# A nanobody at the surface of calsequestrin-2

Our starting design was a 124-residue nanobody that the predictions could not place reliably on its target. That target was calsequestrin-2, the calcium-storage protein of the cardiac sarcoplasmic reticulum.

The target sequence: LNFPTYDGKDRVVSLSEKNFKQVLKKYDLLCLYYHEPVSSDKVTQKQFQLKEIVLELVAQVLEHKAIGFVMVDAKKEAKLAKKLGFDEEGSLYILKGDRTIEFDGEFAADVLVEFLLDLIEDPVEIISSKLEVQAFERIEDYIKLIGFFKSEDSEYYKAFEEAAEHFQPYIKFFATFDKGVAKKLSLKMNEVDFYEPFMDEPIAIPNKPYTEEELVEFVKEHQRPTLRRLRPEEMFETWEDDLNGIHIVAFAEKSDPDGYEFLEILKQVARDNTDNPDLSILWIDPDDFPLLVAYWEKTFKIDLFRPQIGVVNVTDADSVWMEIPDDDDLPTAEELEDWIEDVLSGKIN

The starting nanobody: QVQLQESGGGLVQAGGSLRLSCTTSGFTFSRYAFSWFRQAPGEEREFVGAISWSGGSTDYADSVKGRFTISRDNAKNTFYLQMNSLKTEDTAVYYCAASKYRYFGYTPSEYDYWGQGTQVTVSS

Folding the sequences together gives this model.
């Protein structure tokens, strides 16, 4: 673990009717755990204690940041929870300014620390050099947007920044004010390009210049890429975004030579099939989910550290996995496309 | 600039129904909690009911529970008070209110933005 030993100091504040206004006013960013009542049941008590320790560790790691950490007991503070509008016990809510985010990711210290650190950053990253263009271009596994504007005072930049706040930290927003950078990226003044993960070319968002609302609507309409990486910080929201009750799931360990090669084949399949609205492949790198490996291996009855592709039914969790021989040979793009077509047509279920 | 405007008030017989509307502008409607208050002549403004930013949580004064329903329509930037089984005691000027923050409260001092009020008169 990259985290320090918990020092035992209580940094997570229990909210009540008496203190919540003061706490809410003190912090621009607040991490709030709306927890189930702590019962006499030993299992429930242990589960709460583990989550409390995670929050205390996150609070310790981030103690020099202006981030508040609080808990609300659903039973003891039912009136307060009602006032705050929280309706899912066991949920983690992130309050940033006037924005409320329900955290739909893995409740783990490293995931939460990175999520919160991303939220305190500026919603738009400014690119002004060749090196920064190269770094931008290397990002292939996120949805990203980039725009060219006259300056940070531009009304069009401000609309772009407001749109970025809507999707922070899940979608990467970039801007340049430098004509040289814009030329290198083939951006016209006030133009915004949208990059779907793993695709060769971006989409220029039509009908520039844009309002905030037009940008937000465009991004919402394009949030399901043909190939997407499952991320710990949004894993439950991503899983809820199924197509016709299924997920096509591919395990590829990027750090392993076979996993890397399999991922490259998946990218080619996605590029060749990006016009198919019924296809979205969910790529899982098992290295991102060390705590879930054993559970998934048992549930799916596969080896997660070998290249795997399958279909998972979201209703009953039944799954069917493509047979990939123990030999050196990975499926070709054509073999994957044929298998996918059988899944989408219902021949495999 | 934040604005709230009530409509739908009027004269109604006891046992009847009215629906009040509060239309809003100048803020992101979906991020705010809202409340209805009322004021009878010679009395202080009293809490009637509130609805959370999500619409998933509501609360009501004891005197109106079961008879009044608050709802919101984020697409129209409007929230509503459906008043059924009206009593003469419900006669008052009704005000809509919005908190500057995402939580609702039970006292007028907890609200930063107010409408101008709409009269509801319940006759016997």
């Amino acid at each position: 673990l990259n985290f320090p030993t918990y020092d035992g100091k209580d940094r997570v504040v229990s909210l009540s009717e008496k203190n919540f206004k003061q706490v809410l006013k003190k912090y621009d960013l607040l991490c709030l755990y709306y927890h189930e009542p702590v019962s006499s049941d030993k299992v429930t008590q242990k589960q709460f204690q583990l989550k409390e320790i995670v929050l205390e560790l996150v609070a310790q790691v981030l103690e020099h940041k202006a981030i508040g950490f609080v808990m609300v007991d659903a039973k003891k503070e039912a009136k307060l929870a009602k006032k705050l509008g929280f309706d899912e016990e066991g949920s983690l809510y992130i309050l940033k300014g006037d924005r409320t985010i329900e955290f739909d990711g893995e409740f783990a210290a490293d995931v939460l620390v990175e999520f919160l650190l991303d939220l305190i950053e500026d919603p738009v990253e400014i690119i002004s050099s060749k090196l920064e263009v190269q770094a931008f271009e290397r990002i292939e596994d996120y949805i990203k947007l980039i725009g060219f504007f006259k300056s940070e005072d531009s009304e069009y930049y401000k609309a772009f920044e407001e749109a970025a706040e809507h999707f922070q930290p899940y979608i990467k927003f970039f801007a340049t004010f430098d004509k040289g950078v814009a030329k290198k990226l083939s951006l016209k003044m006030n133009e915004v390009d949208f990059y779907e993960p793993f695709m060769d070319e971006p989409i220029a968002i039509p009908n520039k210049p844009y309002t905030e609302e037009e940008l937000v609507e465009f991004v919402k309409e394009h949030q399901r890429p043909t190939l997407r990486r499952l991320r710990p910080e949004e894993m439950f929201e991503t899983w809820e975004d199924d197509l016709n009750g299924i997920h096509i799931v591919a395990f590829a360990e990027k750090s392993d030579p076979d996993g890397y090669e399999f991922l490259e084949i998946l990218k080619q399949v996605a590029r060749d099939n990006t016009d198919n609205p019924d296809l979205s492949i969910l790529w899982i790198d098992p290295d991102d989910f060390p705590l879930l490996v054993a559970y998934w291996e048992k549930t799916f009855k596969i080896d997660l550290f070998r290249p795997q592709i399958g279909v998972v039914n979201v209703t009953d969790a039944d799954s069917v996995w493509m047979e990939i021989p123990d030999d050196d040979d990975l499926p070709t793009a054509e073999e994957l496309e044929d298998w996918i077509e059988d899944v989408l047509s219902g021949k495999i279920n | 600039q934040v604005q709230l405007q009530e409509s739908g008030g009027g004269l109604v017989q006891a046992g009847g129904s009215l629906r009040l509307s509060c239309t809003t502008s100048g803020f992101t409607f979906s991020r705010y909690a809202f409340s209805w208050f009322r004021q009878a002549p010679g009395e202080e403004r009293e809490f009637v009911g509130a609805i959370s930013w999500s619409g998933g949580s509501t609360d009501y004064a004891d005197s109106v529970k079961g008879r009044f329903t608050i709802s919101r329509d984020n697409a129209k930037n409007t929230f509503y008070l459906q008043m059924n089984s009206l009593k003469t005691e419900d006669t008052a000027v009704y005000y809509c209110a919005a908190s500057k923050y995402r939580y609702f409260g039970y006292t007028p001092s907890e609200y930063d933005y107010w409408g101008q009020g709409t009269q509801v008169t319940v006759s016997s």

Every structure and binding effect here was computed, and none was measured in a laboratory. Each variant was made from the best design up to that point, which I will call the working design. Residues are numbered sequentially along each chain, without an antibody numbering scheme.

## CDR3 and CDR1

With glycine 105 to tryptophan in CDR3, the binder was expected to bind just as poorly as before. Neither version had a dependable position on the target, so there were no contacts to compare, and the starting design stayed.

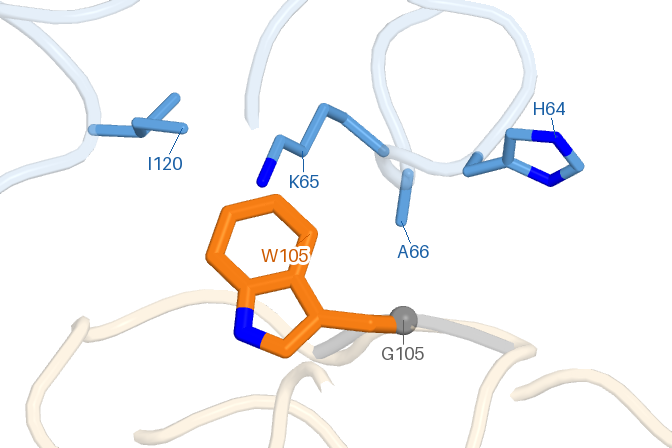
Glycine 105 to tryptophan, with the old binder laid onto the new pose, the old residue in gray, the new in orange, and target His64, Lys65, Ala66 and Ile120 in blue. Each close-up shows one of several predicted models, with close polar atoms joined by dashes; a bond that most other predictions lack is treated as absent in the text.

The paired substitutions tyrosine 101 to leucine and phenylalanine 104 to tryptophan were neutral with respect to predicted affinity. Removing one CDR3 ring and enlarging another left the nanobody without a clear site, and neither change was kept.

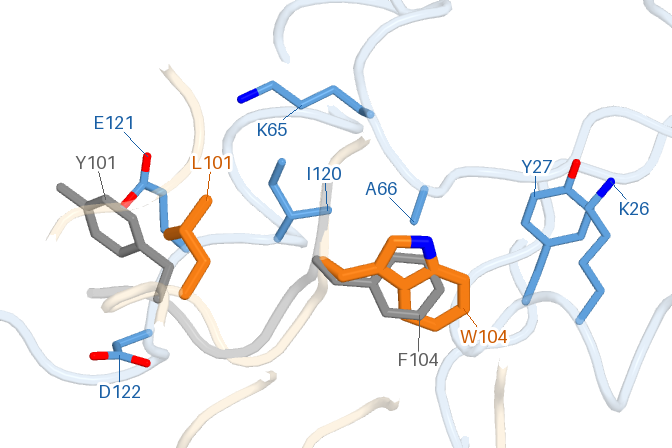
Tyrosine 101 to leucine and phenylalanine 104 to tryptophan, the old binder overlaid on the new pose, with target residues including Lys26, Tyr27, Lys65 and Glu121.

The next variant combined serine 99 to aspartate with tyrosine 101 to leucine, and it was modelled as neither stronger nor weaker. Even with an acid in this part of CDR3, its placement remained uncertain, and the starting sequence stood.

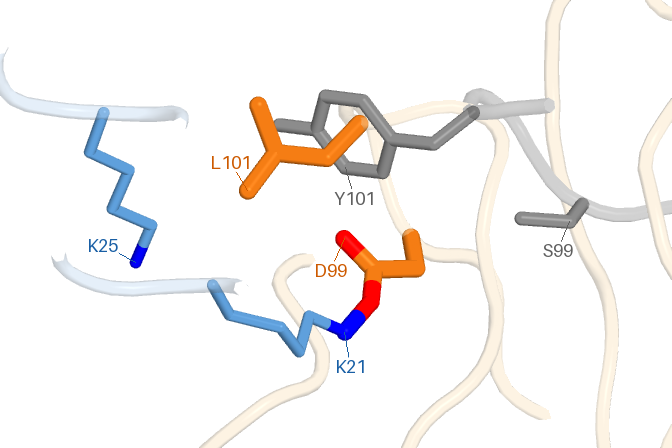
Serine 99 to aspartate and tyrosine 101 to leucine, with target Lys21 and Lys25.

When introduced together, threonine 28 to lysine in CDR1 and glycine 105 to aspartate in CDR3 greatly improved predicted binding. The nanobody now settled into a defined position. Its Lys28 formed a salt bridge with target Glu212, while its Asp105 bridged to target Lys21 and Lys83, all three on helices.

Matching charges at separate spots plausibly fixed the orientation, something the uncharged tryptophan at 105 had not done. The two substitutions arrived together, so we cannot divide the credit. This became the working design.

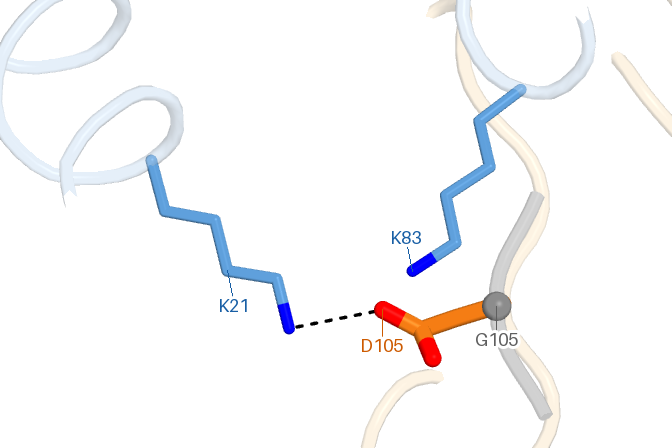
Glycine 105 to aspartate, with target Lys21 and Lys83.

## The framework and the loops it carries

The alanine 61 to glutamate variant looked, in the prediction, like neither a better nor a worse binder than the working design. This framework position made no lasting contact with the target as either residue, so the added charge presumably had nothing to pair with. Ala61 stayed.

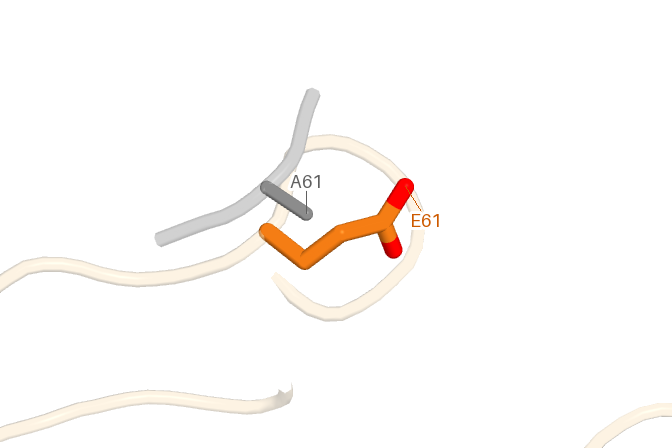
Alanine 61 to glutamate, with no target residue near enough to draw.

For this binder, phenylalanine 27 to arginine, lysine 28 to threonine and phenylalanine 29 to leucine were together predicted to be binding-neutral. CDR1 lost its salt bridge from position 28 to target Glu212. But Arg27 formed one with neighbouring target Glu213, where Phe27 had made no stable contact. Position 29 stayed out of the interface.

Elsewhere, binder Trp53 came to rest against target Phe86, binder Asp59 met target Lys82, and binder Arg102 gained a hydrogen bond to the backbone of target Asp98. One reading is that the new bridge replaced the old, and that a positive charge could reach this acidic patch from either position. The variant was not carried forward.

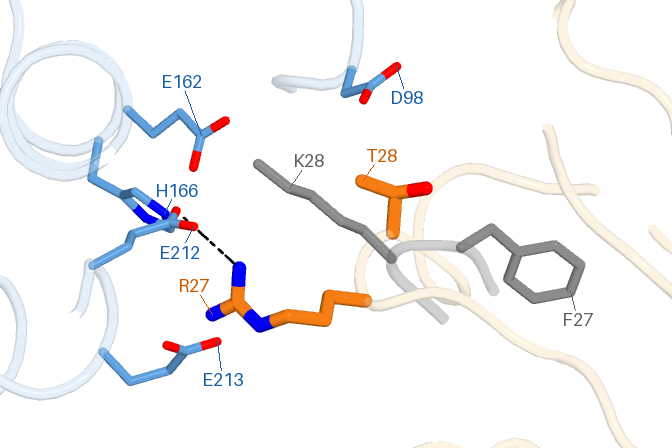
Phenylalanine 27 to arginine and lysine 28 to threonine, with target Asp98, Glu162, His166, Glu212 and Glu213.

With arginine 31 to tryptophan, tyrosine 103 to alanine and phenylalanine 104 to glutamate, the binder was expected to bind far less tightly. It no longer had a reliable position at all.

Consider what the old residues had done. In CDR1, Arg31 had formed a salt bridge with target Asp98 and lain against target Arg99, despite their like charges. In CDR3, Tyr103 had nestled among target Phe20, Lys21, Leu24, Lys83 and Leu84. Binder Phe104 had rested on target Lys82 and Lys83, sharing a backbone hydrogen bond with the latter.

Aromatic rings suit such a surface, because lysines offer long hydrocarbon stems as well as charges. Losing both rings and a salt bridge probably removed the heart of the interface, though no single substitution can be blamed. All three were discarded.

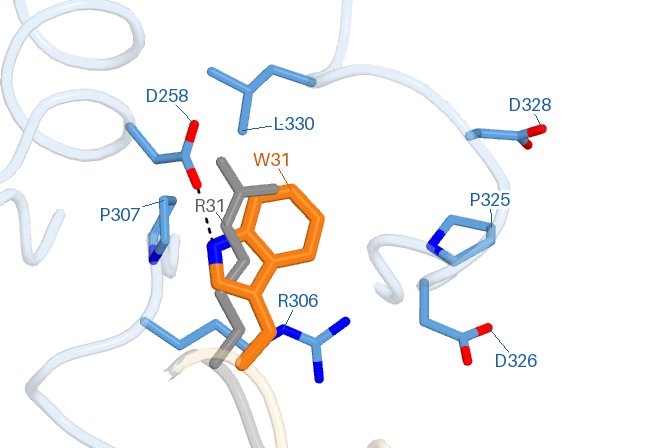
Arginine 31 to tryptophan, the old binder overlaid on the new pose, with target residues including Asp258, Arg306, Pro307 and Asp326.

The CDR2 substitutions serine 54 to asparagine and glycine 55 to serine slightly reduced predicted affinity. Asn54 made a hydrogen bond to the backbone of target Gly85, as Ser54 had, and neither residue at 55 held a contact. Binder Asp59 even gained packing against target Lys82. The contacts did not explain this small loss, and the working design stood.

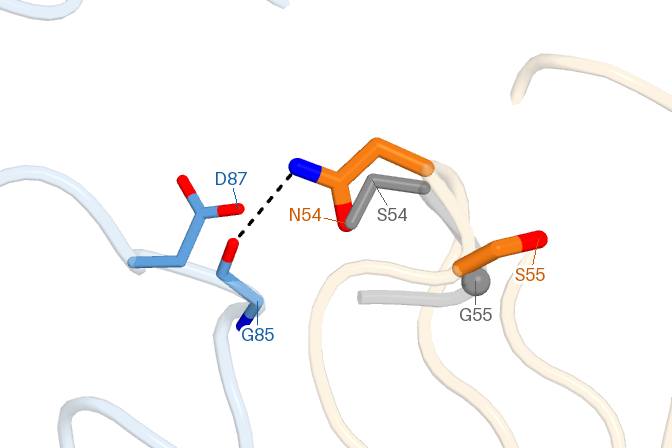
Serine 54 to asparagine and glycine 55 to serine, with target Gly85 and Asp87.

Then came phenylalanine 29 to leucine and serine 30 to aspartate in CDR1, with alanine 98 to lysine, serine 99 to asparagine and lysine 100 to arginine in CDR3. Against the working design, this variant was computed to be the stronger binder.

Yet none of these positions touched the target consistently, before or after. The differences lay elsewhere: binder Tyr32 gained packing against target Asp98 as binder Arg102 lost it, and binder Asp59 settled against target Lys82. The substitutions may have reshaped the loops indirectly, but the contacts could not tell us which mattered. All five entered the working design.

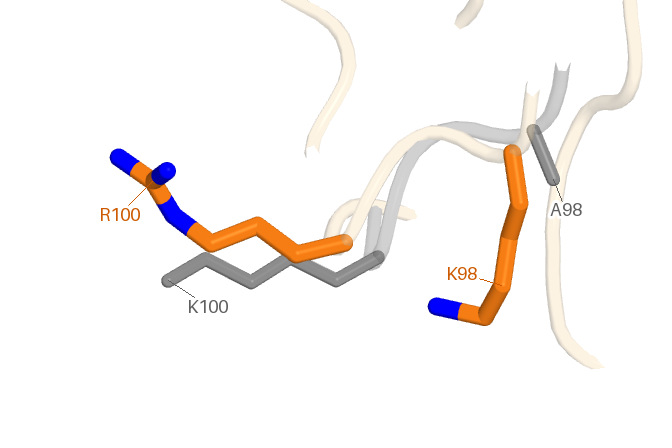
Alanine 98 to lysine and lysine 100 to arginine, with no target residue close enough to show.

## CDR2 and the flanks of CDR3

When introduced into this binder, glycine 56 to aspartate and asparagine 99 to serine had essentially no effect on predicted binding. In CDR2, Gly56 had only grazed target Asp87, and Asp56 put a like charge beside it. Binder position 99 still had no regular partner. Either both changes mattered little or their effects cancelled, and neither was retained.

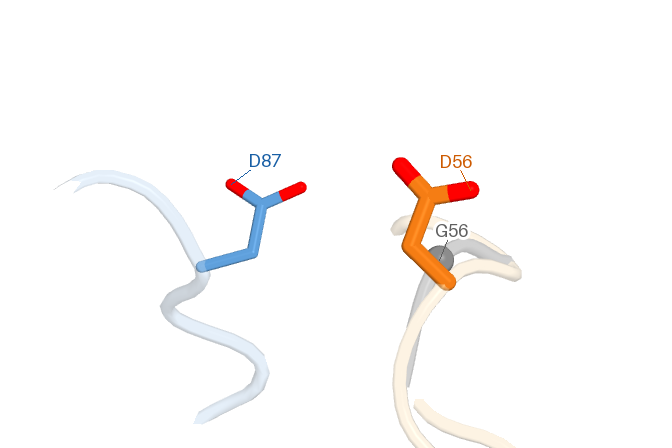
Glycine 56 to aspartate, with target Asp87.

The glycine 56 to serine variant was modelled as neither a better nor a worse binder than the working design. Where glycine had merely brushed target Asp87, serine leaned against it and made a hydrogen bond. Such a bond may gain little when it replaces bonds to water. The working design kept its glycine.

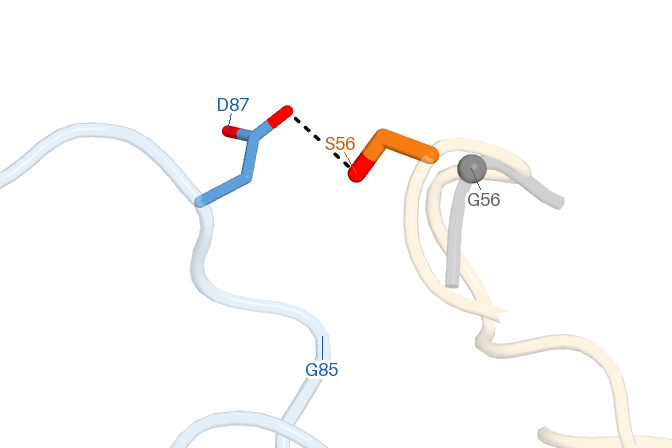
Glycine 56 to serine, with target Gly85 and Asp87.

For this binder, serine 109 to tyrosine was computed to be binding-neutral. Neither side chain engaged the target from this part of CDR3. Binder Ser57 gained packing against target Gly85, while binder Tyr106 lost its packing against target Lys79, perhaps an even trade. Ser109 stayed.

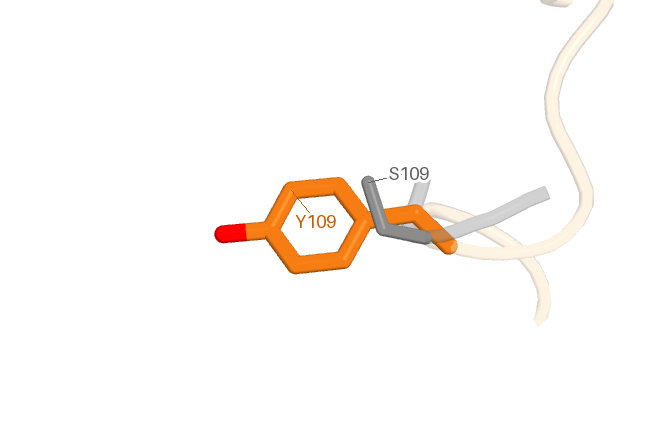
Serine 109 to tyrosine, with no target residue within drawing range.

With glycine 56 to serine and serine 57 to threonine, the binder was expected to bind more tightly. Ser56 again lay against target Asp87 and hydrogen-bonded to it. Thr57 kept serine's hydrogen bond to the backbone of target Lys82 and added packing against target Lys82 and Gly85, although binder Asp59 lost its salt bridge to that lysine.

Because Ser56 alone had been neutral, the gain pointed to Thr57, whose extra methyl group plausibly gave a closer fit without sacrificing the hydroxyl. Whether it needed Ser56 beside it was not tested. Both were carried forward.

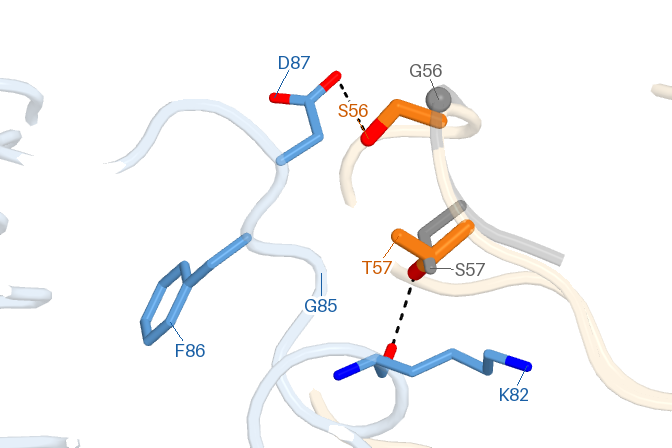
Glycine 56 to serine and serine 57 to threonine, with target Lys82, Gly85, Phe86 and Asp87.

The substitutions lysine 28 to asparagine in CDR1 and threonine 58 to glutamine in CDR2 reduced predicted affinity. Asn28 gave up the salt bridge to target Glu212, while position 58 only skimmed target Lys82 in either form. Binder Tyr103 gained packing against target Lys83, and binder Arg31 lost it against target Arg99.

The missing bridge was the likeliest cause, though it was not tested alone. When Lys28 had been removed earlier without a net penalty, Arg27 had supplied a replacement, and here nothing did. The variant was set aside.

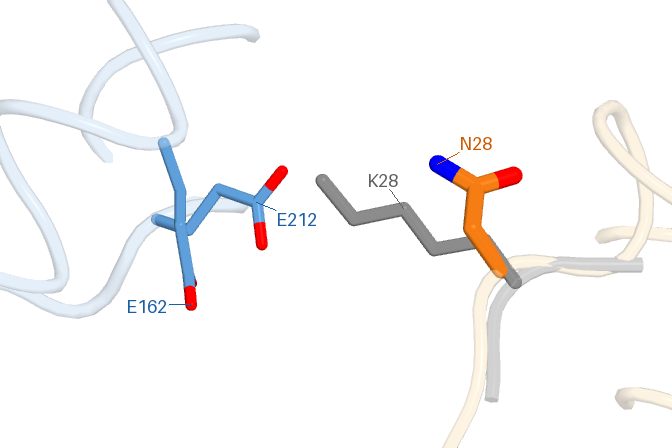
Lysine 28 to asparagine, with target Glu162 and Glu212.

## The whole interface

The best design overall was the one that took up Ser56 and Thr57, on top of Lys28, Leu29, Asp30, Lys98, Asn99, Arg100 and Asp105. It had a confidently modelled interface and was predicted to bind far better than the start.

Its sequence: QVQLQESGGGLVQAGGSLRLSCTTSGFKLDRYAFSWFRQAPGEEREFVGAISWSGSTTDYADSVKGRFTISRDNAKNTFYLQMNSLKTEDTAVYYCAKNRYRYFDYTPSEYDYWGQGTQVTVSS

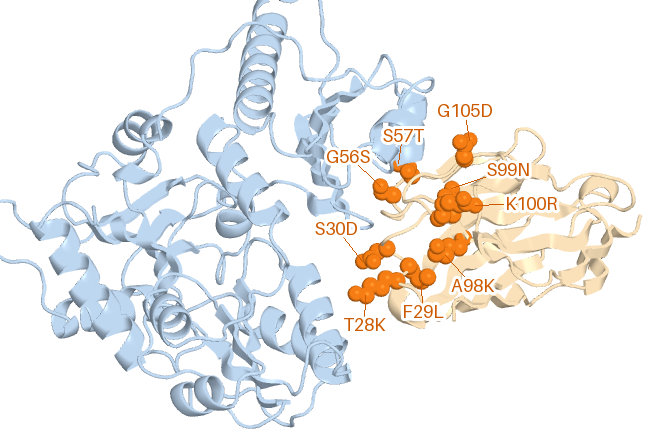
The whole final complex, with the target in pale blue, the binder in pale orange and the side chains that differ from the start as orange spheres.

So what did this target want? In CDR3, the predictions favored aromatic rings at 103, 104 and 106, lying against the target's helical lysines, with Tyr103 also reaching target Phe20, Leu24 and Leu84. Acids complemented those rings, with binder Asp105 pairing with target Lys21 and Lys83, and binder Glu110 with Lys21. Binder Arg102 added hydrogen bonds to target Thr100 and the nearby backbone.

In CDR1, they favored a positive charge near target Glu212 and Glu213, with binder Arg31 and Tyr32 holding target Asp98. In CDR2, they favored Trp53 and small hydroxyl side chains at 54 and 57, hydrogen-bonding to the target backbone between Lys82 and Gly85. Threonine was preferred at 57, at least beside Ser56.

Binder positions 56, 61 and 109 tolerated the substitutions tried. What the predictions argued against was removing the charge at 28 without a replacement, or stripping out Arg31, Tyr103 and Phe104 together.